Interviewer: How can an antibody grip a site that mixes greasy side chains, exposed backbone and both kinds of charge? That is the problem posed by this YlxR family protein from Thermodesulfobacteriota.

The target sequence is: MRNPARSSREKQMVRTCVGCGGKFTKSELIRYVWCDSGPVPDPAQRALGRGAYCCKQKKCSDRFLKKRKIWRRVFRLSSDL

The starting antibody Fv is: VH: EVQLVESGGGLIQPGGSLRLSCAASGLTFSSTFMHWVRQAPGKGLEWVSVLTIGGDTNYADSVKGRFTISRNNSKNTLYLQMNSLRAEDTAIYYCARQFFIALDSWGQGTLVTVSS VL: DIQMTQSPSSVSASVGDRVTITCRASQGTSALFAWYQQKPGKAPQLLIYAADNLQSGVPPRFSGSGSGTDFTLTITSLQPEDFASYYCQQGTYSLRITFGGGTKVEIK

Co-folded model of the target and the binder:
């Protein structure tokens, strides 16, 4: 007998990578939260605040970590950043 | 202008306990990940522990179960409680601020000597 | 569990020399890789984060490179203030950190 709760959890665990736009499960992604002056990894995926998700490829992480325009949109920061 | 100052080091016998403090200015602890890193005399750097803004912690295997990282945000102070100390824990202990994924601000360190 | 091999353990060099220091990590990512300088009796200072980004105030004679598991710190035209110990760092996304064994750069 299939477990319907497992199937629903798998769908709810999908997020979009802010680096490439691809869709992945949360276990395939790194969650970042805003901290002081930049994003930091949230390995437990439970830190307070708005999270951004990025896949583990260097290309995606570099794009995300180097572009302040992306941070402002993703973390909903004020325009004076 | 971030300043970190460690204190609480000293001479202690094996099996003893000691609490280190790290006082900070120029940063907001409630929005900052903090680390402890140690360096045995004449040796390299060894990571000890991290405390996240959400209160999550992680520890090096060599200290897990014996050391506890914590903070008091109103005093802007980070702590390292060290129990069941061993000779191998002898080191200069640094607190450091995480910046992105690296450690960009370090204190000057406090010496802990564990000796009979 | 990341194992780090940093080489060489020491190097003797003259002012003006090019110095190259390497680190090999058993696994890791350039996004979590960093280099530090430590002068005797002082705390470490961040030189390079995310493998190839210079920290503010670091002279341009320092550069980092590498990908995957192999990383290099290069000092072009060594200066008197560069005689120090250097450490690489690899982190994990669970925020665990491993340092390399260190490289002491000494006057020849």
């Amino acid at each position: 007998m299939r477990n319907p709760a497992r199937s629903s959890r798998e769908k709810q665990m999908v997020r979009t990578c802010v680096g490439c736009g691809g869709k992945f499960t949360k276990s395939e992604l790194i969650r970042y939260v805003w901290c002081d002056s930049g994003p930091v990894p949230d390995p437990a995926q439970r830190a307070l605040g708005r999270g951004a998700y990025c896949c583990k490829q260097k290309k995606c992480s570099d794009r995300f970590l180097k572009k302040r325009k992306i941070w402002r949109r993703v973390f909903r920061l004020s325009s004076d950043l | 202008e971030v300043q970190l100052v460690e204190s609480g080091g000293g001479l202690i016998q094996p099996g003893g306990s000691l609490r280190l403090s790290c006082a900070a200015s120029g940063l907001t602890f409630s929005s900052t990940f903090m680390h402890w890193v140690r360096q045995a005399p004449g040796k390299g750097l060894e990571w000890v522990s991290v405390l996240t803004i959400g209160g999550d912690t992680n520890y090096a295997d060599s200290v897990k179960g014996r050391f506890t990282i914590s903070r008091n945000n109103s005093k802007n102070t980070l702590y390292l409680q060290m129990n069941s100390l061993r000779a191998e824990d002898t080191a200069i202990y640094y607190c450091a601020r995480q910046f992105f994924i690296a450690l960009d601000s370090w204190g000057q360190g406090t010496l802990v000597t564990v000796s009979s | 569990d990341i194992q780090m091999t940093q080489s060489p353990s020491s190097v003797s060099a003259s002012v003006g020399d090019r110095v190259t220091i390497t680190c090999r990590a058993s696994q890791g990512t350039s996004a979590l890789f960093a280099w530090y300088q430590q002068k005797p009796g002082k705390a470490p200072q961040l030189l390079i984060y995310a493998a190839d980004n210079l920290q503010s105030g670091v002279p341009p004679r320092f550069s980092g490179s590498g990908s995957g598991t192999d990383f290099t710190l290069t000092i072009t035209s060594l200066q008197p203030e560069d005689f120090a110990s250097y450490y690489c760092q690899q982190g994990t996304y669970s925020l665990r950190i491993t340092f390399g064994g260190g490289t002491k750069v000494e006057i020849k």

Designer: Numbering is sequential along each chain. Antibody residues are marked heavy or light, and all others belong to the target. Every structure and outcome here is a computed prediction, with no experimental check.

Interviewer: The first round takes the start as the reference and swaps heavy I53L and light S94H. Heavy I53 rests on C35, and light S94 grazes P43. Could this weaken the interaction?

Designer: Unlikely; predicted binding stays similar, so the reference stands. The leucine keeps C35 and adds A47, as suits a similar greasy side chain, while the histidine still only grazes P43.

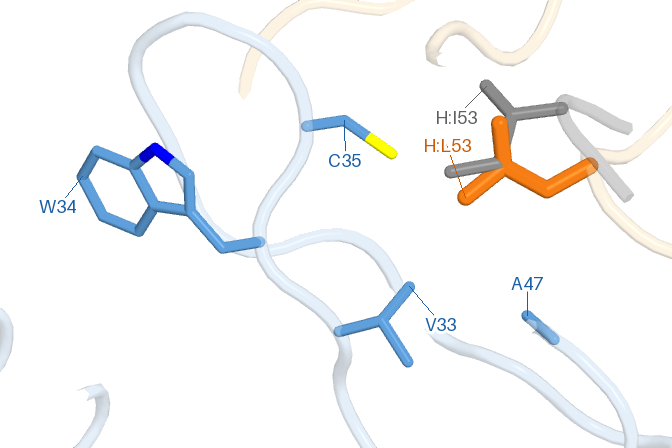
Heavy I53L beside target C35 and A47, with the old side chain gray, the new one orange and target residues blue. In every panel, a dashed line is a polar contact in that particular model; the text goes by what most predictions agree on, which may be fewer bonds.

Interviewer: Next come heavy S31G, I53P, F99Y and F100Y. In that order, the old residues brush C35 and D36, lean on C35, skim S37, and press against P39 and W71. Improvement or liability?

Designer: A predicted liability. No reliable pose emerges, so contacts can't explain it. Glycine and proline may disturb the shapes of their loops.

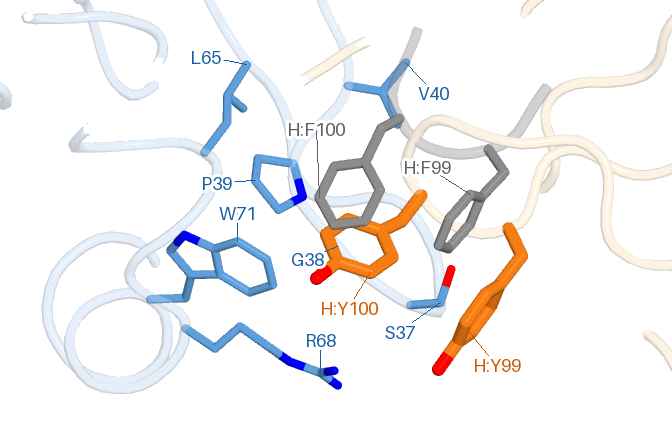
Heavy F100Y and F99Y near target S37, P39 and W71.

Interviewer: With just heavy F99M and F100Y, at those same S37 and P39/W71 contacts, is affinity lost?

Designer: No, predicted affinity is preserved, and the reference stays. The pose shifts, the methionine meets D36, and the tyrosine keeps P39 and W71 while hydrogen bonding to the L65 backbone. Tyrosine seems tolerable here, perhaps because it retains the ring.

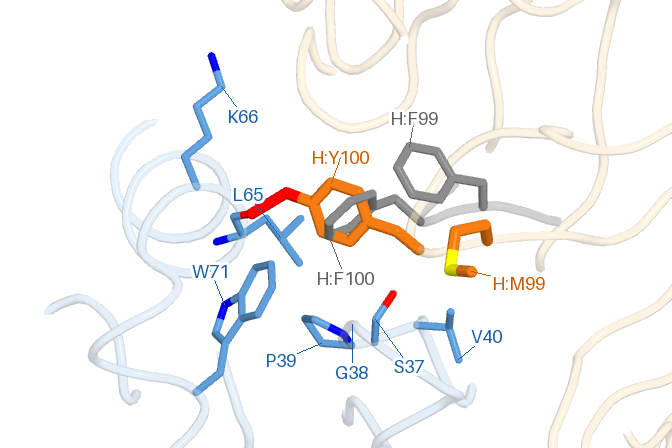
Heavy F100Y and F99M near target P39, L65 and W71.

Interviewer: Light N53 lies against K66, and light L95 against P43. Could light N53Q with L95S weaken the interaction?

Designer: Yes, it likely does, and the pose becomes uncertain. Serine may be a poor substitute for leucine against a proline ring, but the swaps aren't separated.

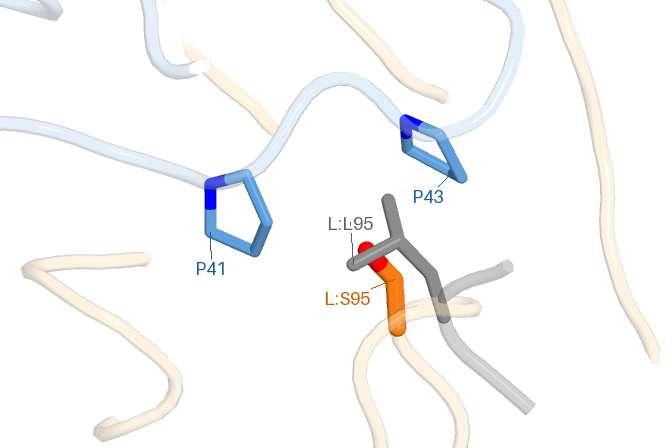
Light L95S near target P41 and P43.

Interviewer: Do heavy F100M and light S94V help or hurt? The old residues contact P39 and W71, and faintly P43, respectively.

Designer: They are expected to hurt. Without a dependable pose, I can only suspect that flexible methionine replaces the flat ring poorly.

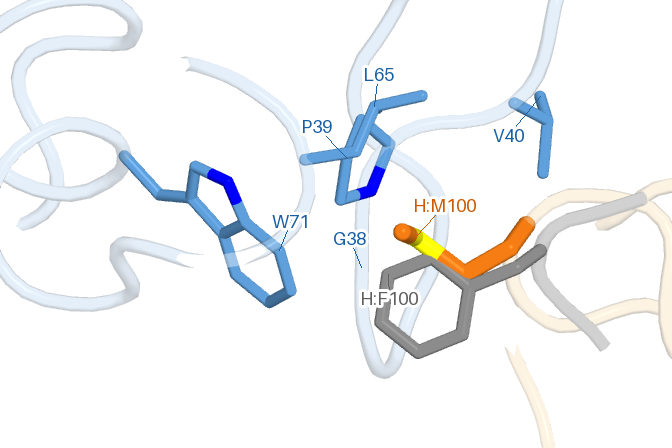
Heavy F100M near target P39 and W71.

Interviewer: Heavy F33 sits on C35 and V40, while light T92 has no lasting contact. Does heavy F33Y with light T92D lose affinity?

Designer: No, it gains predicted affinity and becomes the reference. The tyrosine covers V40 and P41 and hydrogen bonds to the P41 backbone, so its hydroxyl plausibly helps. The aspartate stays off the target, though an indirect effect is possible. Light S30 also gains hydrogen bonds to K58 and D62.

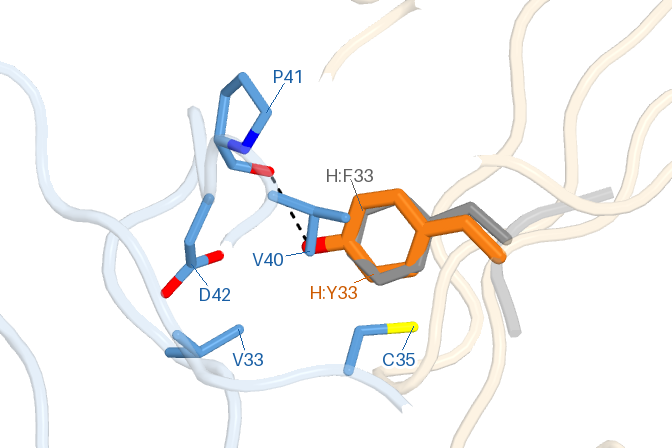
Heavy F33Y beside target C35, V40 and P41.

Interviewer: Neither heavy G54 nor heavy I101 touches the target consistently. Could heavy G54A and I101F weaken the interaction?

Designer: Unlikely; it should stay similar, leaving the reference unchanged. The alanine brushes R46 and A47, and the phenylalanine meets Y32 and P41. Light Y93 loses P41 and light S30 its bond to K58, perhaps cancelling the gain.

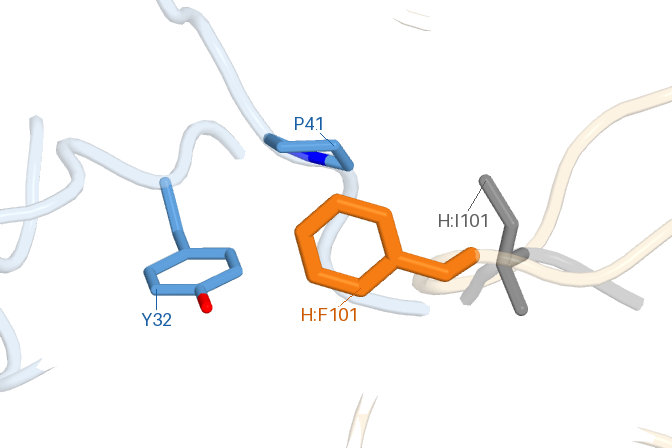
Heavy I101F beside target Y32 and P41.

Interviewer: Now heavy G54A joins heavy R97S, heavy F99R and light A31L. Heavy G54 is free of the target, heavy R97 forms a salt bridge with D36, heavy F99 lies across S37, G38 and W71, and light A31 skims S61, D62 and L65. Improvement or liability?

Designer: A predicted improvement, and all four carry forward. The serine lets go of D36, but heavy R99 takes over the salt bridge and bonds backbone to backbone with S37 and G38. The alanine settles on R46 and A47, and the leucine on D62, L65 and K66. Relocating the arginine may suit this acidic loop, though no swap earns the credit alone.

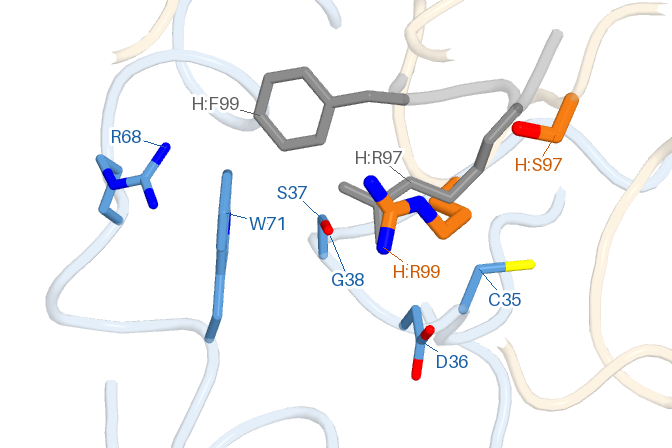
Heavy F99R and R97S beside target D36, S37 and G38.

Interviewer: Consider heavy I53A with light S30R, L31P and Y93S. The old residues, in order, contact A47; faintly K58 and D62; D62, L65 and K66; and I30. Is affinity lost?

Designer: Yes, predicted affinity falls. The alanine loses A47, the proline keeps only L65, and the serine hardly reaches I30, while the arginine approaches the like charge of K58. Thinner packing may be the cost.

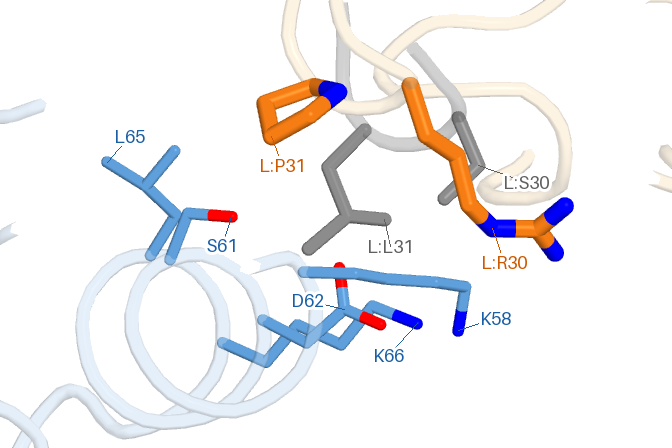
Light L31P and S30R near target K58, D62 and L65.

Interviewer: Could light S30R with L31S weaken the interaction? Again, light S30 grazes K58 and D62, and light L31 spans D62, L65 and K66.

Designer: Unlikely; it should strengthen it, and this becomes the reference. Light S31 hydrogen bonds to D62 through side chain and backbone, and light T29 bonds there too. The arginine lies against D62, albeit near positive K66. A carboxylate probably prefers these donors to leucine, although both swaps may contribute.

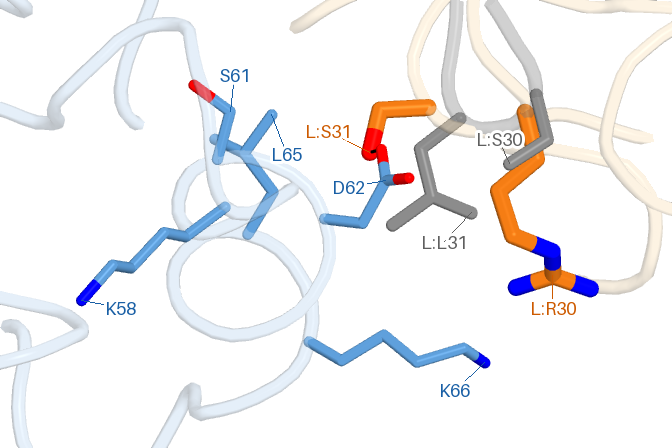
Light L31S and S30R near target D62 and K66.

Interviewer: What about heavy S31R, T32N, R99F and I101F? Heavy S31 bonds to the D36 backbone, heavy T32 brushes C35 and D36, heavy R99 holds D36 through G38, and heavy I101 touches L65. Help or harm?

Designer: Considerable harm, in the prediction. The arginine and asparagine both engage D36, and the new rings reach S37 through P39, W71 and P41. But the pose shifts, heavy 99 loses its backbone bonds, and contacts with C35 and A47 drop away. The new contacts apparently can't compensate.

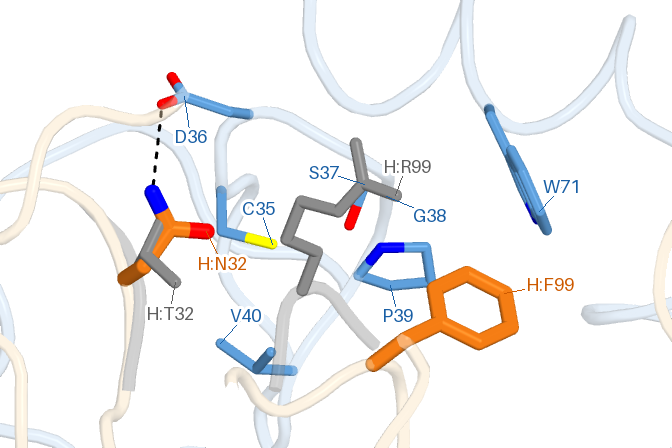
Heavy R99F and T32N near target D36, S37 and G38, with the old binder laid onto the new pose.

Interviewer: Heavy L27 skims D36, and light Y93 rests on I30 and S61. Does heavy L27Y with light Y93D lose affinity?

Designer: Yes, predicted affinity drops sharply. Heavy Y27 still only skims D36, while the aspartate scarcely reaches I30. Trading a ring for a charge beside that greasy residue is the likelier cause.

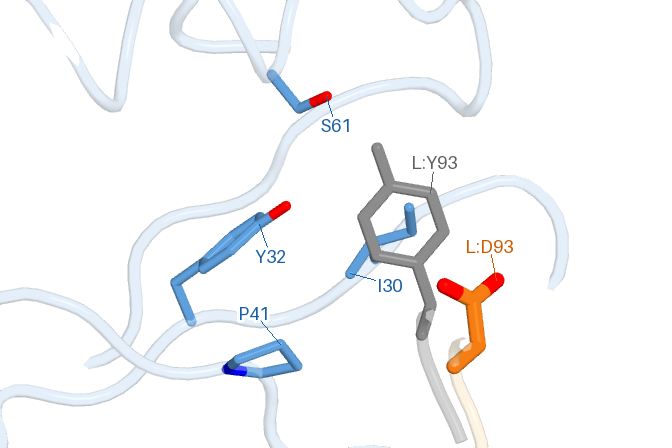
Light Y93D near target I30 and S61.

Interviewer: Could heavy F100M with light S94I weaken the interaction? Heavy F100 now covers S37, G38, P39 and W71, and light S94 grazes P43.

Designer: Yes, probably by a lot. The methionine keeps S37 and G38 but loses P39 and W71, and the isoleucine adds no real contact. That again suggests a need for the ring.

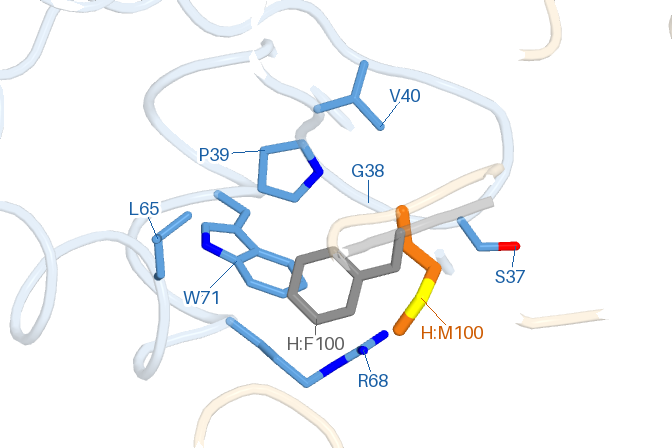
Heavy F100M near target G38, P39 and W71.

Interviewer: Heavy I101 touches L65, and light Y93 touches I30 and S61. Are heavy I101F and light Y93W an improvement or a liability?

Designer: A serious predicted liability. Both rings keep those contacts and reach Y32 and P41, yet heavy S31 and R99 lose their hold on D36. Extra bulk in one spot may pry the antibody off that loop.

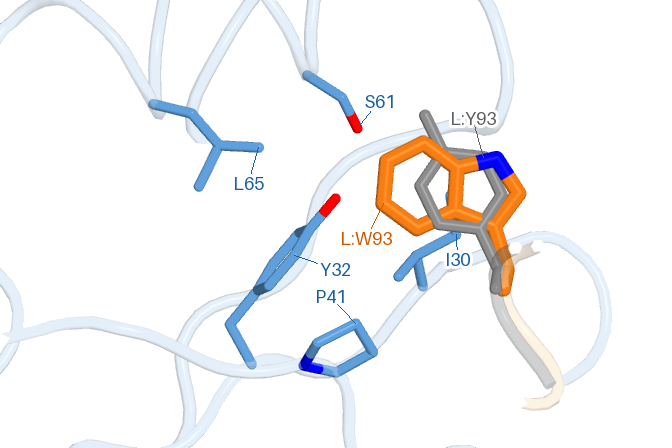
Light Y93W near target I30, Y32, P41 and S61.

Interviewer: Take heavy I53T and R99P with light R30S and Y93W. The old residues contact, in order, A47; D36 through G38; D62; and I30 and S61. Is affinity lost?

Designer: Yes, it is predicted to fall. The proline keeps backbone bonds to the loop, the serine bonds to D62, and the tryptophan adds Y32 and P41. The threonine loses A47, and heavy S31 its D36 bond. Those losses may matter, but the cause is unresolved.

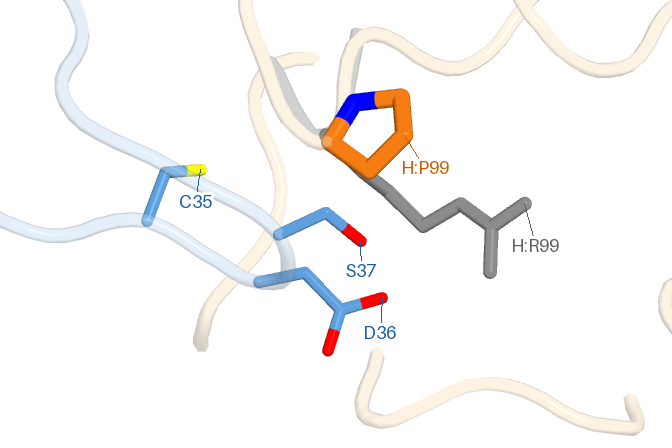
Heavy R99P beside target C35, D36 and S37.

Interviewer: Heavy T32 brushes C35 and D36, and heavy F100 spans S37 through P39 and W71. Could heavy T32S and F100P weaken the interaction?

Designer: Yes, a large loss is expected. The serine loses touch, and the proline keeps only G38. It presumably can't reach W71 as an aromatic ring does, and may distort the loop.

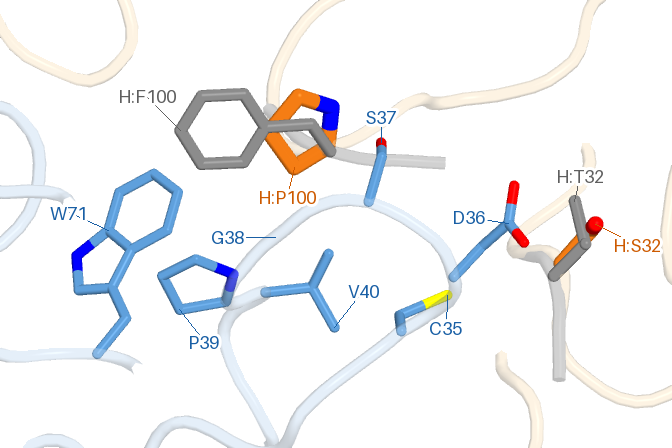
Heavy F100P and T32S near target D36, G38, P39 and W71.

Interviewer: Which design comes out best?

Designer: The reference from round ten, with heavy F33Y, G54A, R97S and F99R and light S30R, A31S and T92D. It is predicted to bind far better than the start, with moderate confidence in the interface.

Its sequence is: VH: EVQLVESGGGLIQPGGSLRLSCAASGLTFSSTYMHWVRQAPGKGLEWVSVLTIAGDTNYADSVKGRFTISRNNSKNTLYLQMNSLRAEDTAIYYCASQRFIALDSWGQGTLVTVSS VL: DIQMTQSPSSVSASVGDRVTITCRASQGTRSLFAWYQQKPGKAPQLLIYAADNLQSGVPPRFSGSGSGTDFTLTITSLQPEDFASYYCQQGDYSLRITFGGGTKVEIK

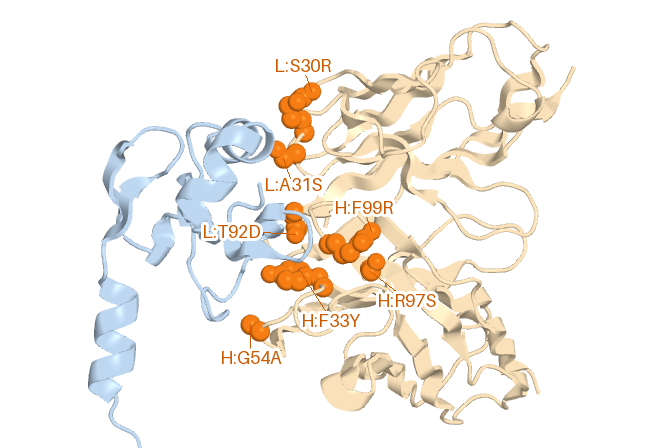
The whole final complex, target pale blue and binder pale orange, with side chains that differ from the start as orange spheres.

Interviewer: What does this target want from a binder?

Designer: The predictions favor an aromatic ring at heavy 100 against P39 and W71, and tyrosines at heavy 33 for the P41 backbone and light 93 for I30. They favor backbone bonds from heavy S31 and R99 to the D36 loop, and hydrogen bond donors from light T29 and S31 around D62. Nonpolar heavy I53 and A54 cover A47, light L95 covers P41 and P43, and heavy D56 and light D52 pair with R46 and K66.

With the caveat that swaps come in groups, the predictions argue against removing the ring at heavy 100, shrinking light 93 or making it acidic, and crowding Y32 and P41 with larger rings at the expense of the D36 loop.